# Designing a minibinder for an ArsR/SmtB transcription factor

The target is a metalloregulator ArsR/SmtB family transcription factor from Pelagibacterium.

Target sequence: MTEIGVIGANSVVSTQDRNSVIFTAISDPHRRAIVERLARNGPMTVGELSTPFAISAPAISRHLKVLEAAGVVRRTVDRQWRVCQLELAGLRQVRSWLETVLTAND

Starting minibinder: SEEAEELKRKFKEIIAEIYKEYRRELRKNKGEKGIETVEKLVEKAREYAEKNDDLADLRELFLIALSIMQILMLAELRKQ

Folding the sequences together gives this model.
């Protein structure tokens, strides 16, 4: 049993709200583009994420805050650089949910 | 509707084909070539999904699902 209500209703609601928060965080096409670049290239600085054609530099910091709050991205220090990198566990959960919804036979 | 069921069936087939090719690339341990292969397959699936304007809500869910699949597959392939 992989789904457990361990501590009261707040814990259970937080787990389901977390999946909703992750889905909302990645439903924006600009935030998906950021996440796709991190998936392709590995950890990247904010400067590197700001360079591309699809995402403007002023919007990157706001999008990263949303992604970080959702637990999709985290910031770490790699040598002397502050880099953004993916957290994949939540995305795996949302993928499984979407695949169930999209491929269900009725 | 019959159109929605047909679209779901086709997306199920597309999803299965993407996973099949992804698993093949993992076995081959092909790094950048595996990344390019997954990107090409997902782009073809996106083009198919965009042709179905009459099912806008379902199309949006499939586009998000394809993006998540691509993100996860690229991250796994990059680690090779």
């Amino acid at each position: 049993m992989t789904e457990i209500g361990v501590i009261g209703a707040n814990s259970v609601v937080s787990t389901q709200d977390r999946n909703s928060v992750i889905f909302t965080a990645i439903s924006d096409p600009h935030r998906r583009a950021i996440v796709e670049r991190l998936a392709r290239n590995g950890p990247m600085t904010v400067g590197e994420l700001s360079t591309p054609f699809a995402i403007s530099a002023p919007a990157i910091s706001r999008h990263l805050k949303v992604l970080e709050a959702a637990g999709v991205v985290r910031r770490t220090v790699d040598r002397q650089w502050r880099v953004c990198q993916l957290e994949l566990a939540g995305l795996r959960q949302v993928r499984s949910w979407l695949e169930t919804v999209l491929t269900a036979n009725d | 509707s019959e159109e929605a069921e047909e679209l779901k069936r086709k997306f199920k087939e597309i999803i299965a084909e993407i996973y099949k090719e992804y698993r093949r690339e993992l076995r081959k341990n092909k790094g950048e070539k595996g990344i390019e292969t997954v990107e090409k397959l997902v782009e073809k699936a996106r083009e198919y999904a965009e042709k179905n304007d009459d099912l806008a809500d379902l199309r949006e869910l499939f586009l998000i699902a394809l993006s998540i699949m691509q993100i996860l597959m690229l991250a796994e392939l990059r680690k090779q």

All structures and binding effects described here were inferred by computation, not observed in experiments.

## Around target R40 and E36

The first step, L74Y, ranked about the same as the start and was not kept. In the binder's third helix, L74 rested against target A39. Tyrosine preserved that contact and added a hydrogen bond to target R40, but binder S67 lost its hydrogen bond to target E36, perhaps offsetting the gain.

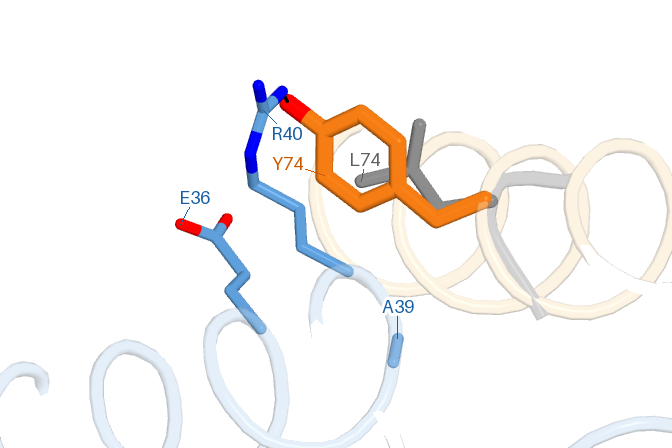
L74Y beside target E36, A39 and R40, with the old side chain in gray, the new one in orange and target residues in blue. Each close-up shows one of several predicted models, with close polar atoms joined by dashes; the text goes by what most predictions agree on, which may be fewer bonds.

K8S and R46Q together ranked worse. K8, in the binder's first helix, had only grazed the target, whereas R46, in the second, formed a salt bridge with target E36. Neither replacement held a contact. Losing the charge pair was the likelier cost, though the edits were not separated.

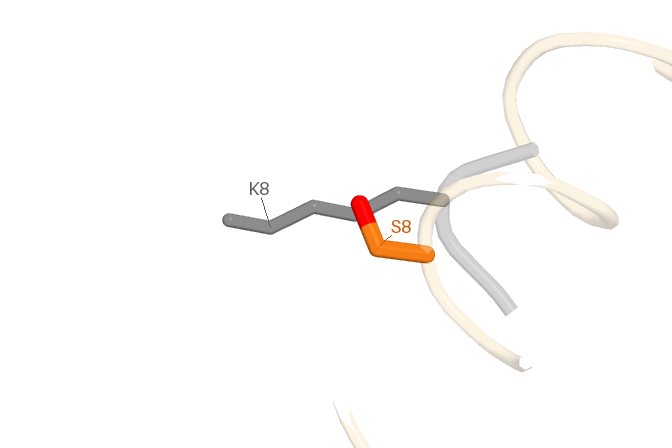
K8S, with the old binder laid onto the new pose and no target residue close enough to draw.

## The third helix near target F23 and R32

E60N ranked better and became the best design so far. Binder E60 had brushed target S27 and R32, and the neutral asparagine made no lasting contact, so the contacts did not explain the gain.

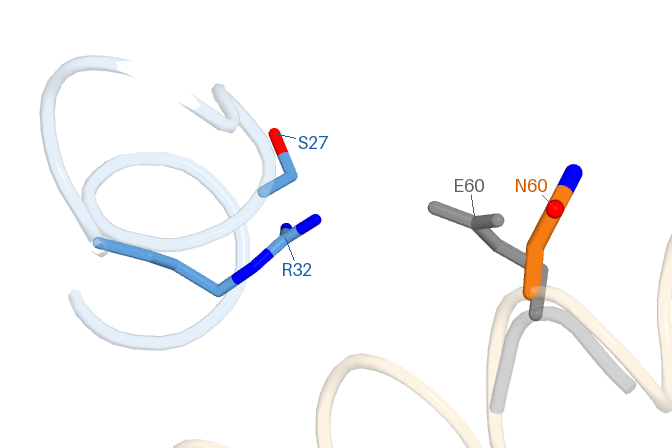
E60N near target S27 and R32.

On that background, L61I left the ranking essentially unchanged and was dropped. The binder's leucine had leaned on target F23 and L98, while isoleucine, which branches closer to the backbone, held neither steadily. That loss carried surprisingly little cost.

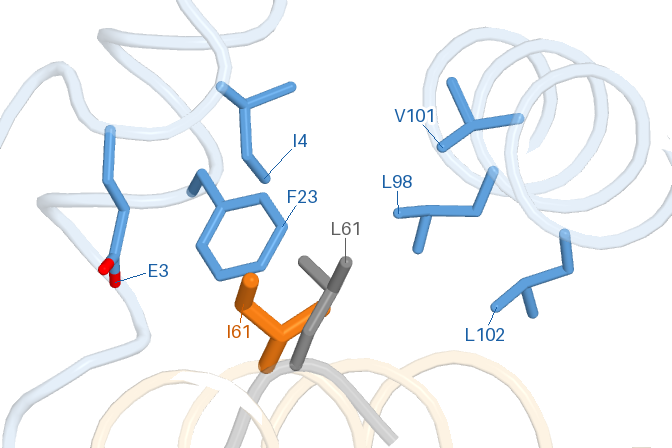
L61I with nearby target residues, including F23, L98, V101 and L102.

The combination of K51S, S67T and M69A ranked far worse. Binder positions 51 and 69 had no regular hold on the target before or after. T67 stayed against target R32 and also reached E36, while binder I35 lost touch with target R40. Nothing here singled out one edit as the cause.

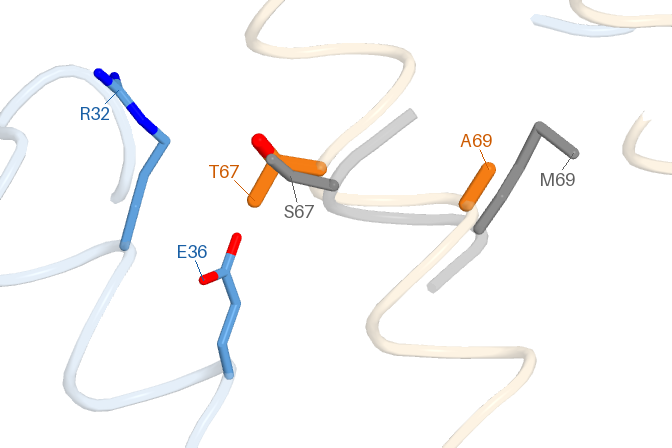
S67T and M69A, shown with target R32 and E36.

## The edge at target A39 to G42

E39W, S67N and A75E came next and ranked worse. Tryptophan gave up binder E39's salt bridge with target R40, and the bridge from binder R46 to target E36 vanished too. N67 still met target R32, and E75 still met target L88, now setting a charge against a greasy side chain. Any of these changes could have contributed.

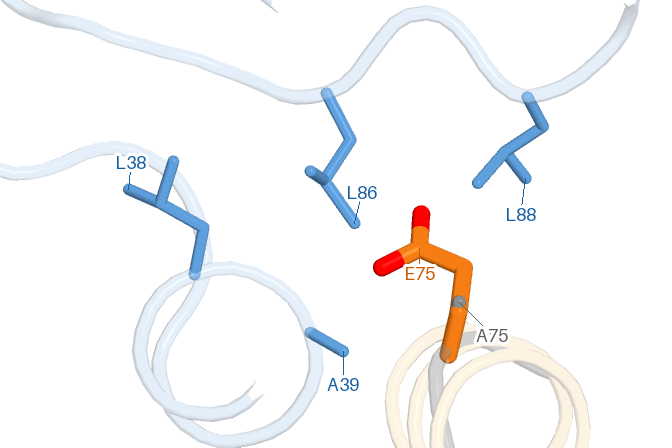
A75E near target L38, A39, L86 and L88.

R78L, tried alone, ranked worse. Near the end of the binder's third helix, R78 had hydrogen-bonded to the backbone of target A39 and lain along N41 and G42. Leucine only touched target R40. Its side chain cannot donate a hydrogen bond, which probably mattered where a target helix ends and leaves backbone carbonyls exposed.

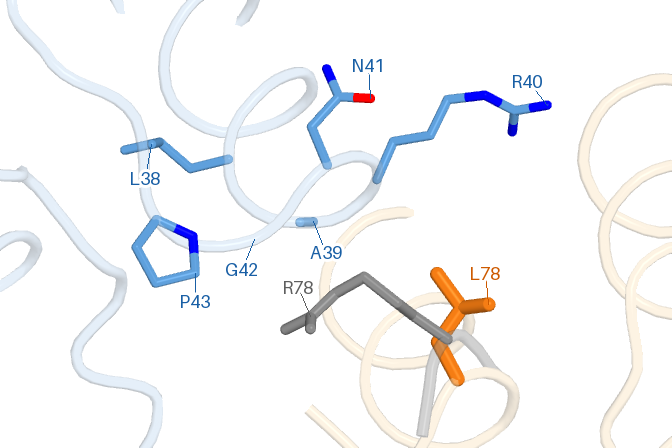
R78L beside the target stretch from L38 to P43.

With K8I, S67E and R78D, the design ranked far worse. Binder position 8 remained clear of the target, and E67 gained a salt bridge to target R32. However, the short, acidic D78 lost the arginine's contacts, the pose shifted, and the bridges from binder E32 to target R40 and binder R46 to target E36 broke. An attractive new charge pair did not rescue the set.

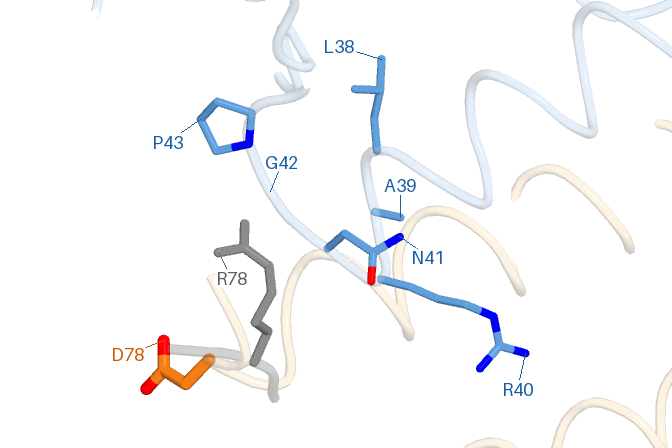
R78D beside target A39, R40, N41 and G42.

## The hydrophobic face and its borders

Pairing K12R with I68V ranked better, and both edits joined E60N in the best design so far. In the binder's first helix, R12 kept the lysine's contact with target T103 and added a hydrogen bond to the backbone of target L102. The smaller V68 retained target R95 but let go of I26, L91 and V94. The new bond may have helped, or valine may have eased a tight fit.

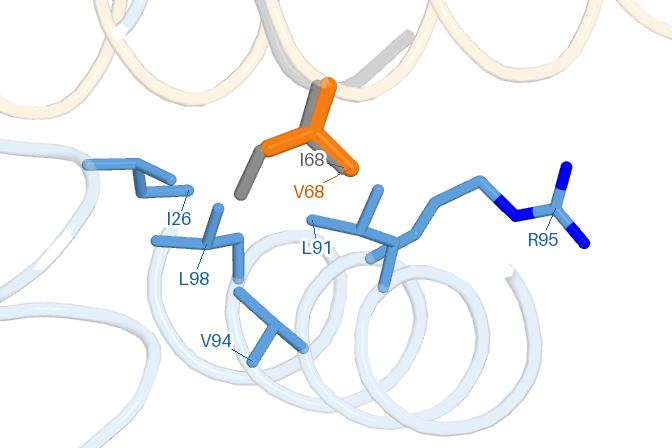
I68V among target I26, L91, V94, R95 and L98.

A step combining L7F, K51G and R78K ranked worse. Binder positions 7 and 51 stayed off the interface, while K78 moved the backbone hydrogen bond from target A39 to R40. Glycine tends to destabilize helices, so the cost could have arisen within the binder's second helix.

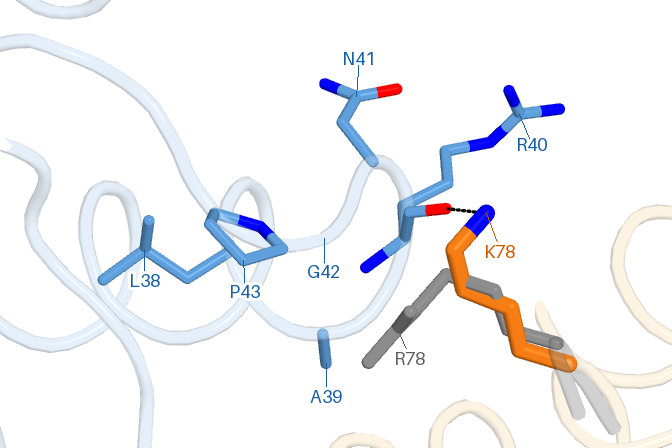
R78K near target A39, R40, N41 and G42.

## Between target I26, R32 and E36

S67T on its own ranked far worse. In the best design so far, binder S67 hydrogen-bonded to target R32 and E36. Threonine still touched R32 but made neither bond, and binder I71 lost contact with target E36. In these surroundings, the extra methyl group may have kept the hydroxyl from lining up.

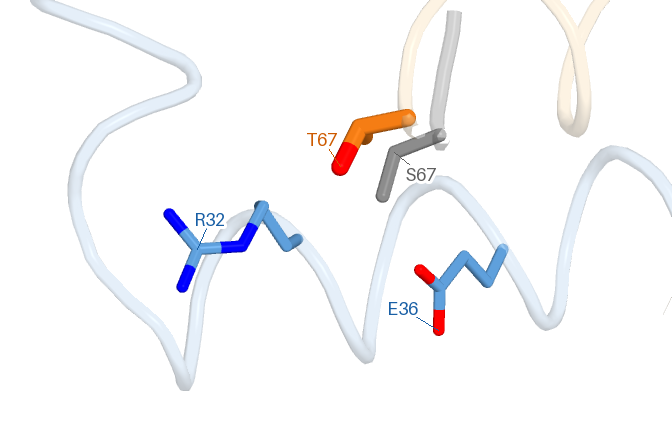
S67T next to target R32 and E36.

Y48F with S67T also ranked far worse. Binder position 48, in the second helix, did not engage the target with either ring, and T67 again lacked the serine's hydrogen bonds. Removing the tyrosine hydroxyl offered no rescue.

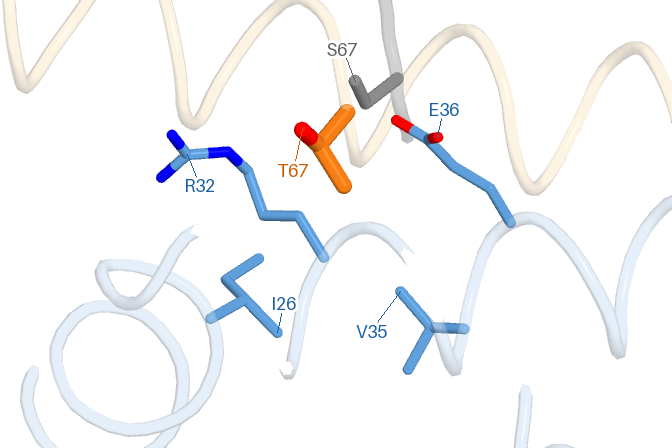
S67T with target I26, R32, V35 and E36.

Made together, L61I, I64V, S67T and R78K ranked better, and all were carried forward. I61 held target F23 and L102 but released L98 and V101, while V64 held target F23 and I26 but released S27. This time T67 nestled against target I26 and hydrogen-bonded to E36. K78 bonded to the backbone of both target A39 and R40, and binder L63 came against target R32.

Trimming position 64, one helical turn from 67, may have let the helix settle so that threonine fitted. No variant isolated that effect, but the outcome of S67T evidently depended on the edits around it.

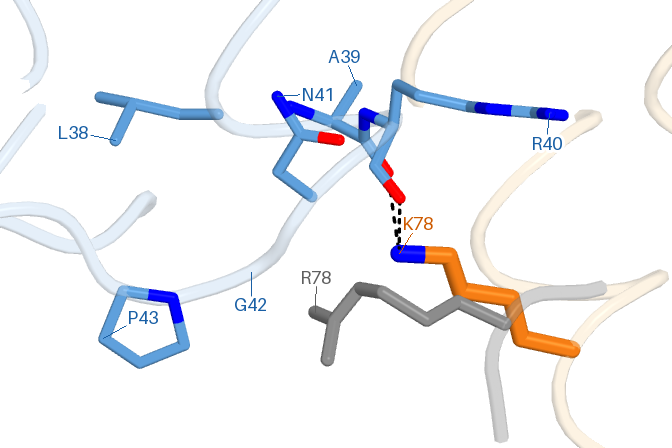
R78K alongside target A39, R40, N41 and G42.

E39Q plus V64R ranked far worse than this new best design. Q39 reduced the salt bridge with target R40 to a hydrogen bond. R64 brought a long, charged side chain to a hydrophobic patch and lost target I26, while binder I61, L63 and T67 each shed a contact. Both edits were plausible liabilities.

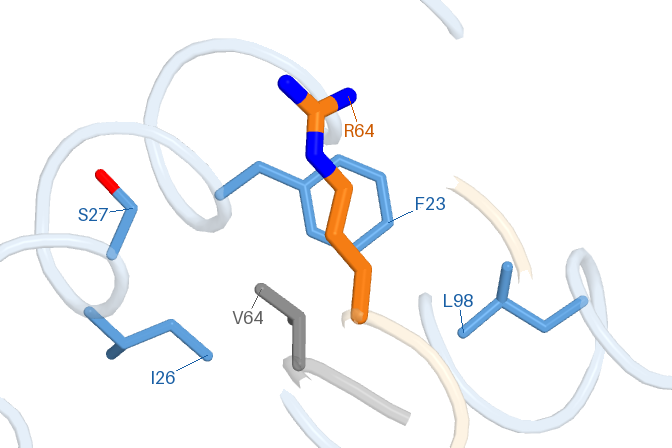
V64R near target F23, I26, S27 and L98.

## The flanks of the third helix

The single edit L63A ranked far worse. Alanine still touched target R32, so a lost partner did not account for the drop. Leucine may have covered the arginine's hydrocarbon stem more fully, or supported the binder's own fold.

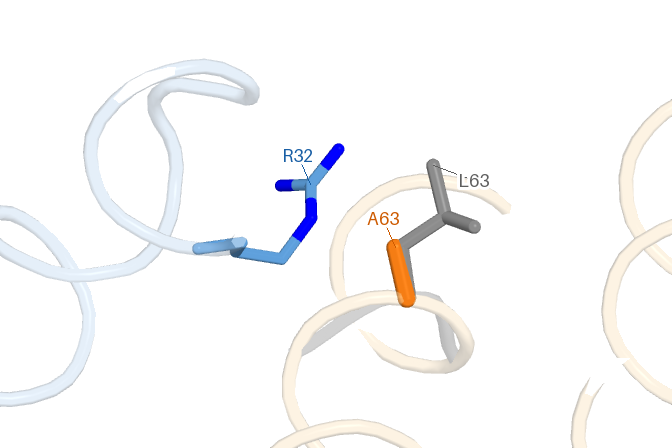
L63A beside target R32.

L77I, too, ranked far worse. Neither side chain engaged the target, leaving the contacts silent on the cause. Isoleucine is less comfortable in helices than leucine and might have disturbed the binder's internal packing.

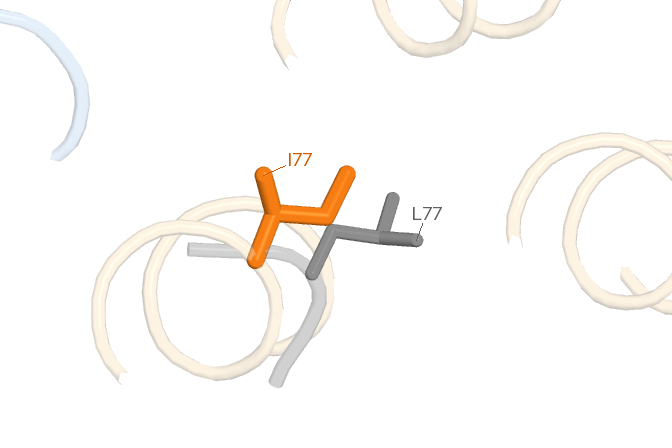
L77I, with no target residue near enough to draw.

## Along target R95 to D106

E3A, E5R and A65Q ranked better as a group and were kept. Binder position 3 stayed away from the target, while E5R replaced a negative charge near target D106 with a positive one that only skimmed it. Where A65 had touched target L98, glutamine also reached R95 and L102 and hydrogen-bonded to the R95 backbone. Binder K8 gained a bond to the backbone of target V101, although binder Y19 lost its bond to target E99. Less repulsion and a longer reach could both have helped.

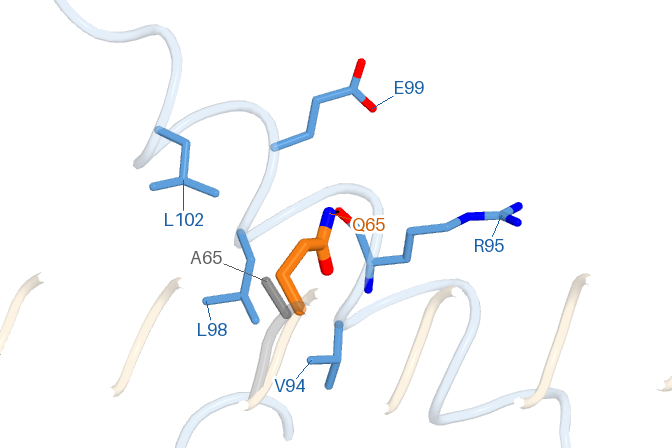
A65Q among target V94, R95, L98, E99 and L102.

## What this target wants from a binder

That step gave the best design overall, which ranked far better than the start and had a confidently predicted interface. It carried E3A, E5R, K12R, E60N, L61I, I64V, A65Q, S67T, I68V and R78K.

Final minibinder: SEAARELKRKFREIIAEIYKEYRRELRKNKGEKGIETVEKLVEKAREYAEKNDDLADLRNIFLVQLTVMQILMLAELKKQ

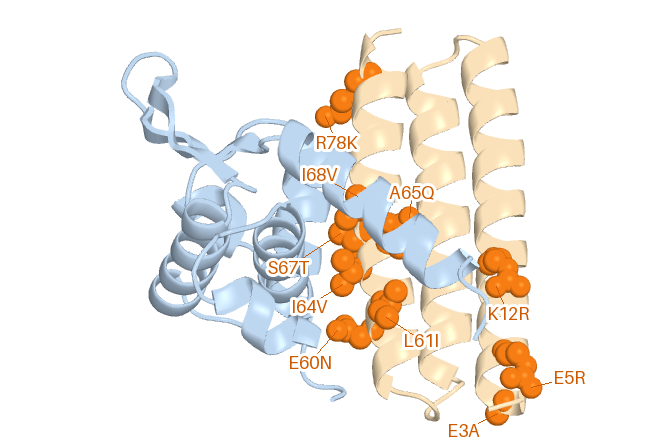
The final complex, with the target in pale blue, the binder in pale orange and side chains that differ from the start as orange spheres.

The predictions favored a largely hydrophobic third helix. Binder I61, V64, V68, I71 and L72 covered a target surface that included F23, I26, V35, L88, L91, L98 and L102. Valine sufficed at binder positions 64 and 68, and leucine was preferred at 63 and 77. Position 67 suited a small hydroxyl side chain able to bond with target E36: serine originally, and threonine only alongside the edits at 61, 64 and 78.

Around that core, the predictions favored complementary charges, with binder E32 and E39 facing target R40 and binder R46 facing target E36. Long hydrogen-bond donors at binder positions 8, 12, 65 and 78 reached the target's backbone, and neutral N60 ultimately bonded to target S27.

The modelled outcomes argued against breaking those salt bridges, putting a bulky charge at binder position 64, or placing leucine or aspartate at 78, though several of these changes were tested only in combination. They also cautioned against assuming that a conservative swap is harmless, even away from the interface.